Side-chain requirements of a minibinder for a WXG100 family protein

A site made of hydrophobic helical surface, interspersed with polar groups and interrupted by a loop, poses a double chemical problem. A binder must cover the nonpolar side chains closely, and it must also offer partners to the polar groups that it takes out of water. The target here, a WXG100 family type VII secretion target from Acidimicrobiia, presented such a site to a helical minibinder of 68 residues.

Target sequence, possibly a single domain of the protein: MSMYGANPEQLSALGDTLINQVDSVNSIVSSVNGVLNNTMWQGPAKERLADLWTNEFQQTFKSVNESFTNAGKDCRARADELRRVMGVAG

Starting binder sequence: SRIVRRLRRELREFERRYAPKRDSPFGRFLLTFVEVVSDMLDSGESSEEAARKLVDILRRLARVFESA

Co-folded model of the target and the binder:
């Protein structure tokens, strides 16, 4: 994102949006674990989901969360830096 | 039942909407959930509670996918 095309408030809002996606993904992860562990459900479909969840998809969501978190923190840090520069020019 | 028919209709809508996105990790995961819930409803192996929770997970996955 170019400094010329964004103000600090827009960058901060983008950062917040990216961090909020982490919360949404974590809620989904919790819900999947809850269905697998805490719901009256037994059978081949459950076993298929549990296998795919454990072996493939949990790590995918973990990697996505790290990307959202890193991008969000970067946006916030850049917004804070812009505020300092713009405030000094005053 | 009326709840099961509604859930099946919703599952077909998810499959139609996201089948073109099967290449992405989220698309693959979402379509896998659709298959699992469909199998579960067809076999009768679980309660309607588990089916409703899985469809709710699908709705939330779709929101994240569309907003990303």
């Amino acid at each position: 994102m170019s400094m010329y095309g964004a103000n600090p408030e827009q960058l901060s809002a983008l950062g917040d949006t990216l961090i909020n996606q982490v919360d949404s993904v974590n809620s989904i992860v919790s819900s999947v674990n809850g269905v697998l562990n805490n719901t009256m459900w037994q059978g081949p479909a459950k076993e298929r989901l549990a296998d795919l969840w454990t072996n493939e998809f949990q790590q995918t969501f973990k990697s996505v969360n790290e990307s959202f978190t890193n991008a969000g923190k970067d946006c916030r840090a850049r917004a804070d830096e812009l505020r300092r520069v713009m405030g000094v020019a005053g | 039942s009326r709840i099961v028919r509604r859930l099946r209709r919703e599952l077909r809508e998810f499959e139609r909407r996201y089948a073109p996105k099967r290449d992405s990790p989220f698309g693959r995961f979402l379509l896998t959930f659709v298959e699992v819930v469909s199998d579960m409803l067809d076999s009768g192996e679980s309660s309607e509670e588990a089916a409703r929770k899985l469809v709710d997970i699908l709705r939330r996955l779709a929101r994240v996918f569309e907003s990303a």

All structures and effects on binding described here were predicted computationally, and none was measured. Each trial made one or more swaps in the working design, meaning the best binder found up to that point.

The first trial made the swaps F33W/E35Y/D39Y in the binder's second helix, where Phe33 lay against target Leu49, and Glu35 and Asp39 formed salt bridges with target Arg48. The variant was predicted to bind worse and was set aside. Trp33 reached target Val32 as well as Leu49, and Tyr39 met target Ala45, but Tyr35 found no stable partner. Losing both salt bridges may have outweighed the added packing, although the effects of the swaps could not be separated.

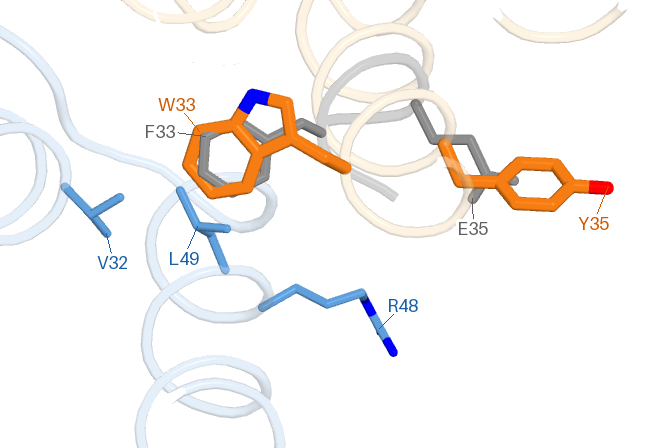
F33W and E35Y, with old side chains in gray, new ones in orange, and target Val32, Arg48 and Leu49 in blue. The close-ups each come from a single predicted structure, whose polar contacts are dashed; a bond that most other predictions lack is treated as absent in the text.

The second trial, A68Q, changed the binder's terminal residue, which rested on target Phe68. Predicted binding was essentially unchanged, and alanine stayed. Glutamine lay against the same ring, its extra length apparently adding nothing useful.

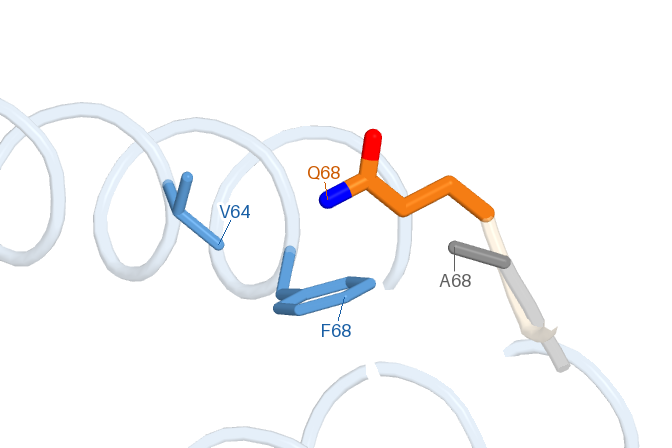
A68Q beside target Val64 and Phe68.

The swap S46A removed the hydroxyl from a binder loop residue that touched target Trp41. This variant was predicted to bind about as well and was not adopted. Alanine kept the contact, and binder Ser47 gained a backbone hydrogen bond with target Met40. The hydroxyl at position 46 therefore seemed dispensable.

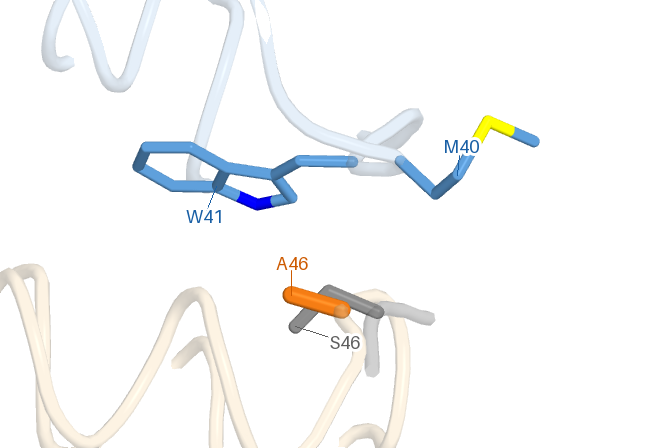
S46A beside target Met40 and Trp41.

The fourth trial combined E45Q/L54R/I57L. Binder Glu45 had lain along the target loop, hydrogen bonding to Trp41 and to the backbone of Ala45 and Lys46. In the binder's third helix, Leu54 had touched target Val35 and Trp41, and Ile57 target Ser31 and Val32. Together the swaps were predicted to weaken binding greatly, and they were discarded. The binder shifted, leaving Gln45 only grazing target Trp41 and Arg54 touching only target Val35, while Leu57 kept the old partners. Plausible causes were the lost loop hydrogen bonds and the charge placed on a hydrophobic patch.

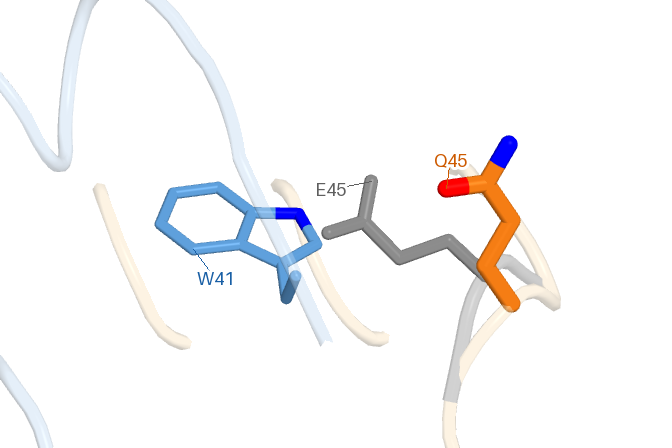
E45Q near target Trp41, with the old binder superimposed on the new pose.

In the fifth trial, R28A shortened a second-helix arginine that formed a salt bridge with target Glu56. The swap made little difference to predicted binding, so the working design stood. Ala28 had no lasting contact with the target. The salt bridge was probably worth little, as is common when water competes for both charges.

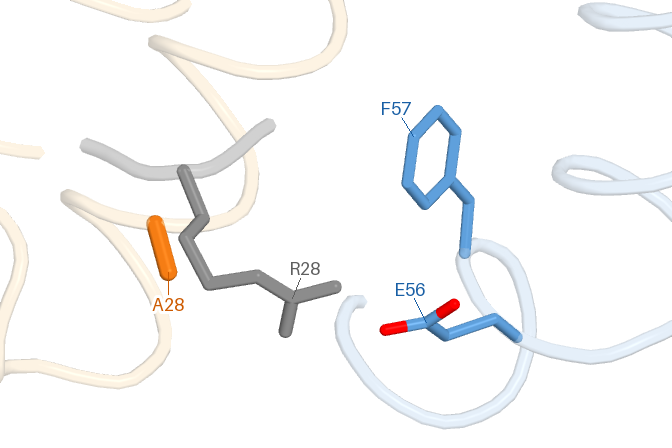
R28A beside target Glu56 and Phe57.

The sixth trial, E45Y, put an aromatic ring in place of the glutamate that bonded to target Trp41 and the nearby backbone. The variant was predicted to bind far worse and was dropped. It could not be placed reliably on the target, so no new contacts could be read. Tyrosine presumably could not reproduce the hydrogen bonds accepted by a compact carboxylate.

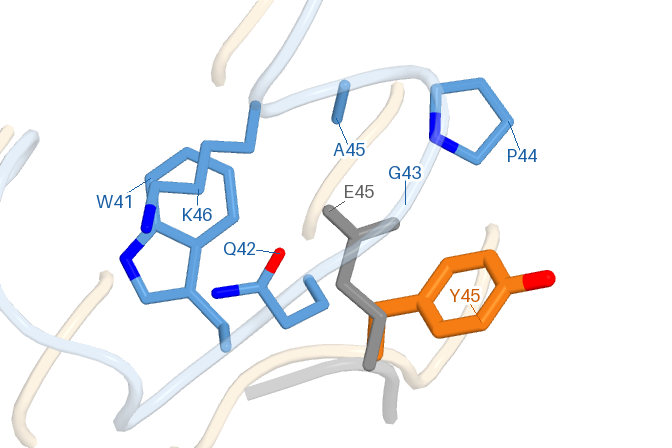
E45Y with the target segment from Trp41 to Lys46.

With E45L, the same loop-contacting glutamate became an aliphatic residue of similar size. This was predicted to weaken binding sharply, and glutamate remained. Again no dependable binding arrangement emerged. Taken with tyrosine and, less directly, glutamine, the result suggested a need for the carboxylate itself, which suits the exposed backbone NH groups at the start of a helix.

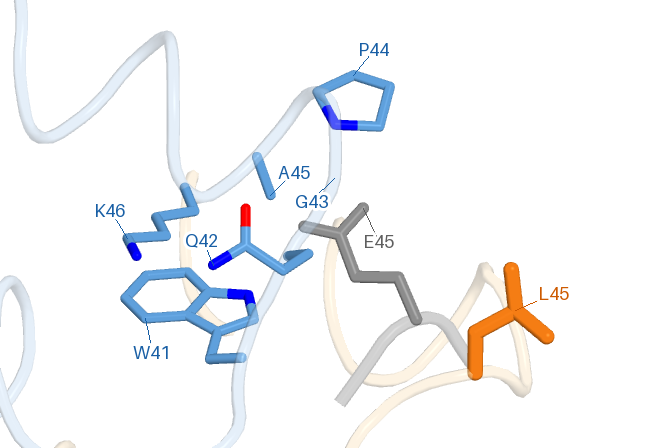
E45L overlaid on the earlier design's pose, with target residues Trp41 to Lys46.

The eighth trial, S46F, enlarged the loop serine next to target Trp41. Much worse binding was predicted, and the swap was rejected. The binder's position on the target became uncertain. Since alanine had been tolerated, the likely difficulty was the bulk of the ring so close to the target loop.

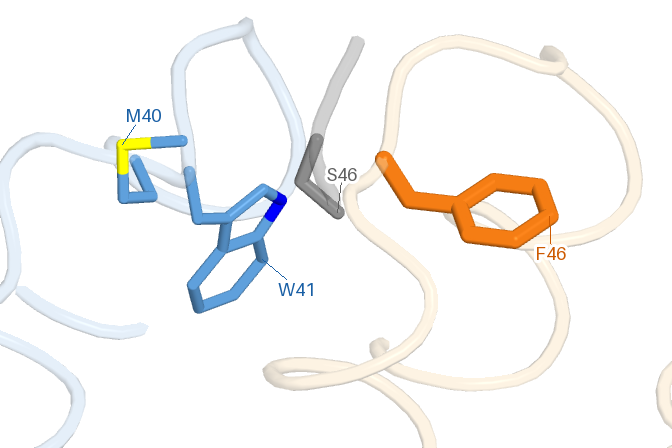
S46F beside target Met40 and Trp41.

In the ninth trial, F33I replaced the ring that lay on target Leu49 with a smaller, branched side chain. The swap was predicted to strengthen binding and entered the working design. Ile33 itself made no persistent target contact, but binder Pro25, Phe29 and Ser47 gained contacts with target Thr60, Val32 and Trp41, respectively, while binder Leu61 left target Phe61. Less bulk may have let neighboring residues settle, though the contacts offered no direct explanation.

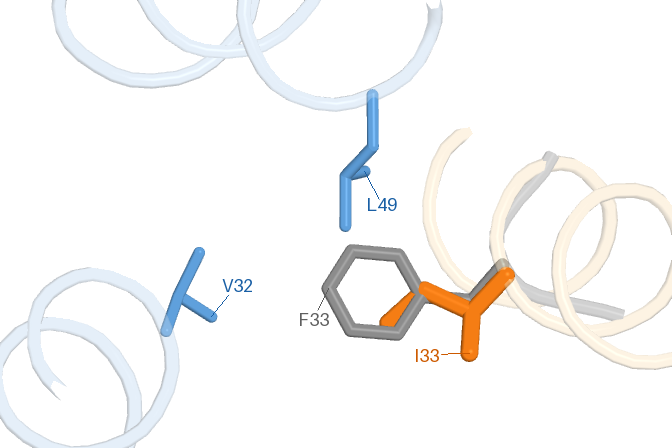
F33I beside target Val32 and Leu49.

The tenth trial, S67A, altered a third-helix serine that hydrogen bonded to target Gln21. Predicted binding held level, and serine was retained. Ala67 only brushed target Thr17 and Gln21, while binder Ile33 picked up target Leu49. The hydrogen bond at this end of the interface appeared to contribute little.

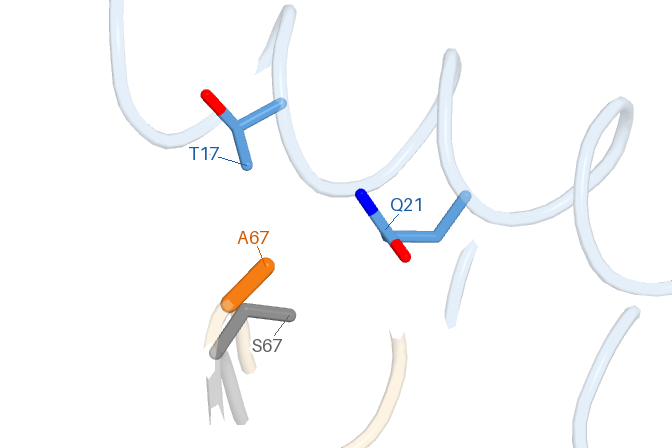
S67A beside target Thr17 and Gln21.

Next, I57M exchanged the branched residue on target Ser31 and Val32 for a longer, more flexible one. The variant was predicted to bind worse and was not kept. Met57 additionally reached target Ile28, but binder Arg60 lost its packing on that residue, and the hydrogen bonds from binder Ser47 and Lys53 to target Met40 and Thr39 disappeared. Methionine may have gained its contact at the expense of other residues.

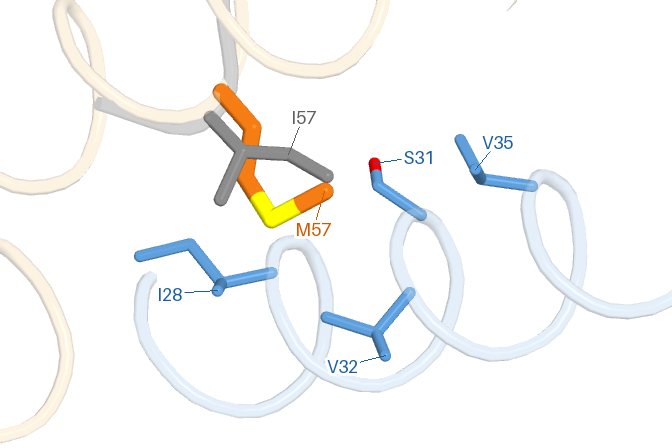
I57M among target Ile28, Ser31, Val32 and Val35.

The twelfth trial made the swaps F26L/F29Q/V36I along the second helix. Phe26 had touched target Phe61; Phe29, target Val32, Trp53, Phe57 and Phe61; and Val36, target Trp41, Ala45 and Leu49. This combination was predicted to bind better and became the working design. Leu26 stayed on target Phe61, Gln29 lay against target Phe57 and Thr60, and Ile36 met target Ala45, Arg48 and Leu49. Binder Ile33, Leu61 and Val64 also gained contacts with target Phe57, Phe61 and Val25, respectively. Removing two rings may have eased the fit against an already aromatic surface, but no single swap could be credited.

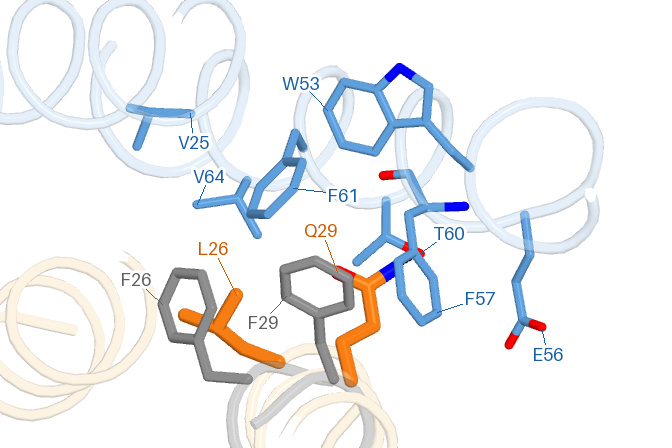
F29Q and F26L with target residues including Trp53, Phe57, Thr60 and Phe61.

In the thirteenth trial, A50I enlarged a third-helix alanine resting on target Trp41. The predicted effect on binding was negligible, and alanine stayed. Ile50 added a contact with target Asn38 while binder Glu49 lost one with target Thr39, changes that may have offset each other.

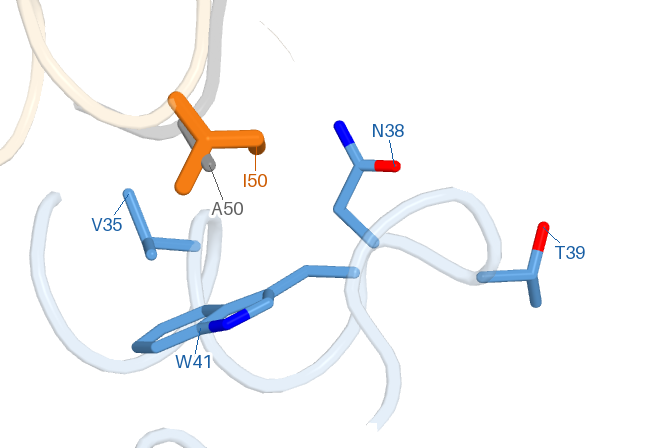
A50I among target Val35, Asn38, Thr39 and Trp41.

The swap V64I lengthened a third-helix valine that touched target Val25 and Phe68. The variant was predicted to bind neither better nor worse and was not carried forward. Isoleucine kept both partners and added target Ser24 and Ile28, a reminder that wider contact need not improve a prediction.

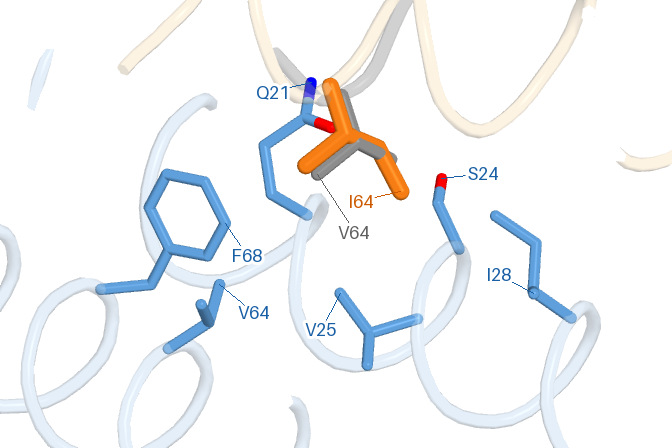
V64I with target residues including Ser24, Val25, Ile28 and Phe68.

The fifteenth trial, S47N, changed a loop serine that at this stage only skimmed target Met40. Predicted binding was much the same, leaving the working design as it was. Asn47 leaned on target Trp41, but its amide formed no hydrogen bond to the target, which may explain the lack of benefit.

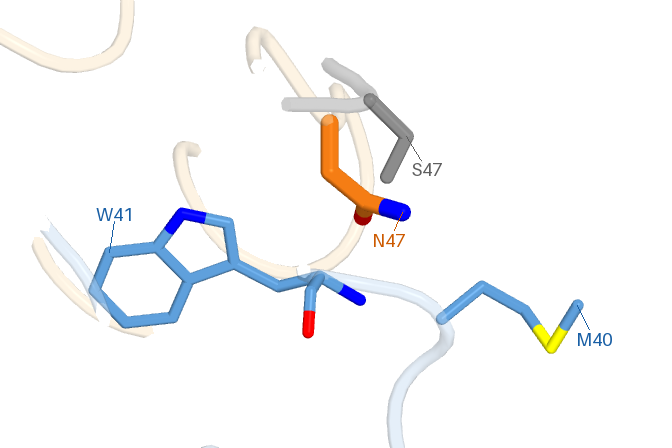
S47N beside target Met40 and Trp41.

With Q29V, the glutamine lying on target Phe57 and Thr60 became a small nonpolar residue. The swap was predicted to strengthen binding and was adopted. Val29 kept both contacts and reached target Phe61, and binder Ser47 regained its hydrogen bond to the backbone of target Met40. Valine probably suited this aromatic patch because it could pack there without the cost of taking an amide out of water.

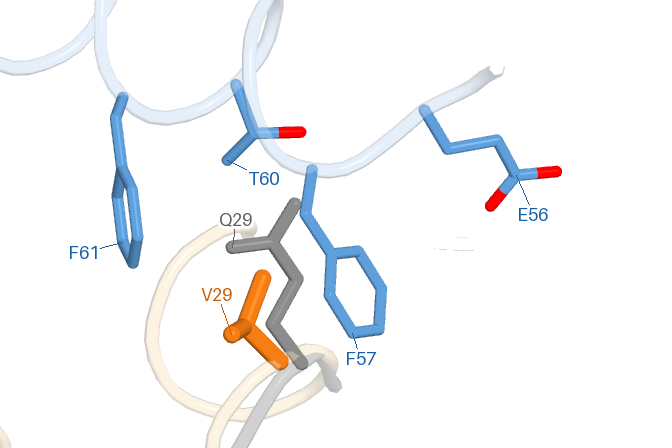
Q29V beside target Glu56, Phe57, Thr60 and Phe61.

The seventeenth trial combined V29L/M40Y/R60Q. Binder Val29 had touched target Phe57, Thr60 and Phe61, and binder Met40 target Trp41. Arg60 had hydrogen bonded to target Ser27 and Ser31 while lying across Ile28. The variant was predicted to bind far worse and was discarded. Leu29 lost target Thr60, Tyr40 added target Ala45, and Gln60 kept only the packing. Binder Glu45 also lost its hydrogen bonds to target Trp41 and Gly43. Tyrosine may have crowded the glutamate, although the missing arginine bonds or the larger residue at 29 could also have been responsible.

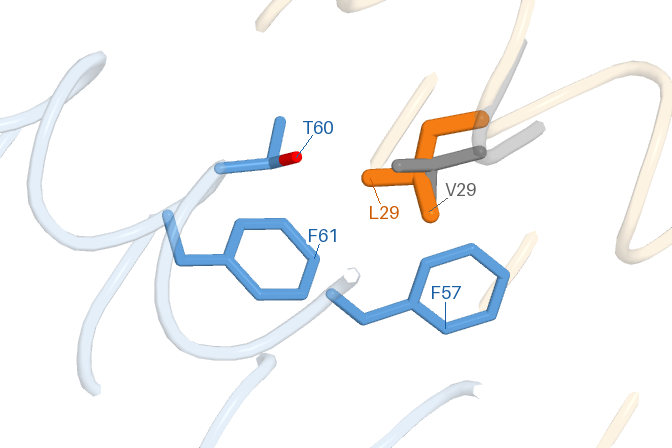
V29L beside target Phe57, Thr60 and Phe61.

The eighteenth trial made the swaps E35G/K53Y/L54N. Glu35 had paired with target Arg48, Lys53 had touched target Val35 and bonded to Thr39, and Leu54 had covered target Val35 and Trp41. These swaps were predicted to weaken binding severely and were rejected. No trustworthy complex was obtained, so the cause remained open. Glycine could have destabilized the helix while removing a salt bridge, and the other swaps could have spoiled the packing beside the target loop.

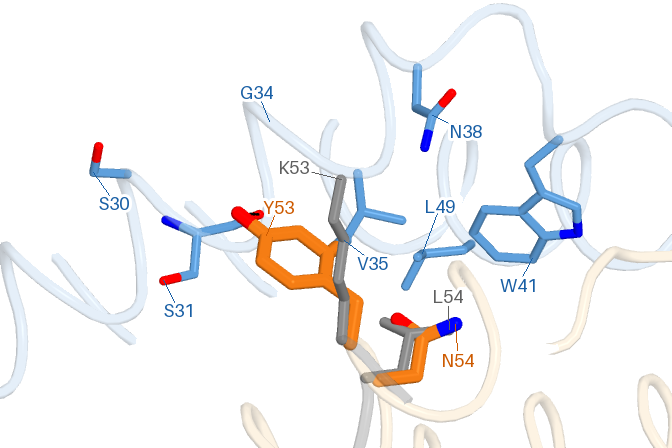
L54N and K53Y with target residues including Val35, Asn38 and Trp41.

The best design overall came from the sixteenth trial and differed from the start by F26L/F29V/F33I/V36I. It was predicted to bind far better than the starting binder, and its interface was modelled with confidence.

Final binder sequence: SRIVRRLRRELREFERRYAPKRDSPLGRVLLTIVEIVSDMLDSGESSEEAARKLVDILRRLARVFESA

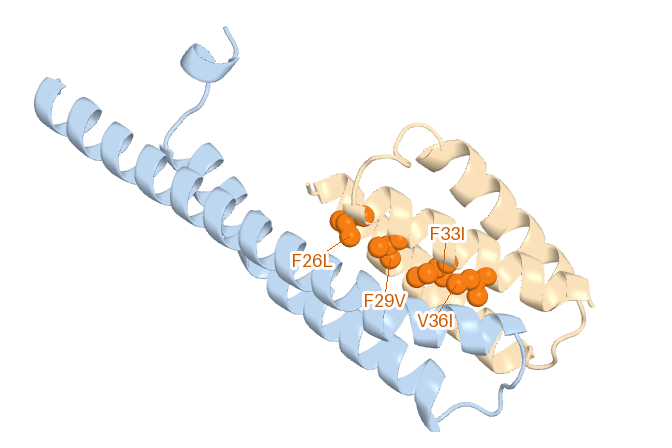
The final complex, with the target in pale blue, the binder in pale orange, and side chains that differ from the start as orange spheres.

Around the target's Trp41 loop, the predictions favored a glutamate at binder position 45, hydrogen bonded to the tryptophan and the nearby backbone, with a small residue such as serine or alanine at 46. Binder Met40, Ala50 and Leu54 supplied nonpolar packing on the tryptophan. Along the target helix that precedes the loop, isoleucine was preferred to methionine at binder position 57, while Lys53 and Arg60 provided hydrogen bonds. The case for keeping binder Met40, Lys53, Leu54 and Arg60, like that for the salt bridge from Glu35, rested only on their contacts and on combined swaps.

Against target Phe57 and Phe61, the predictions favored compact aliphatic side chains on the binder's second helix. Valine at 29 and isoleucine at the neighboring position 33 were each supported by a single swap, whereas leucine at 26, and isoleucine at 36 over target Leu49, were supported only as part of a group. The swaps tried at binder positions 28, 47, 50, 64, 67 and 68 mattered little. The changes to avoid, according to the predictions, were replacing the carboxylate at 45, putting a large ring at 46 and, less certainly, introducing a polar or charged side chain at 54.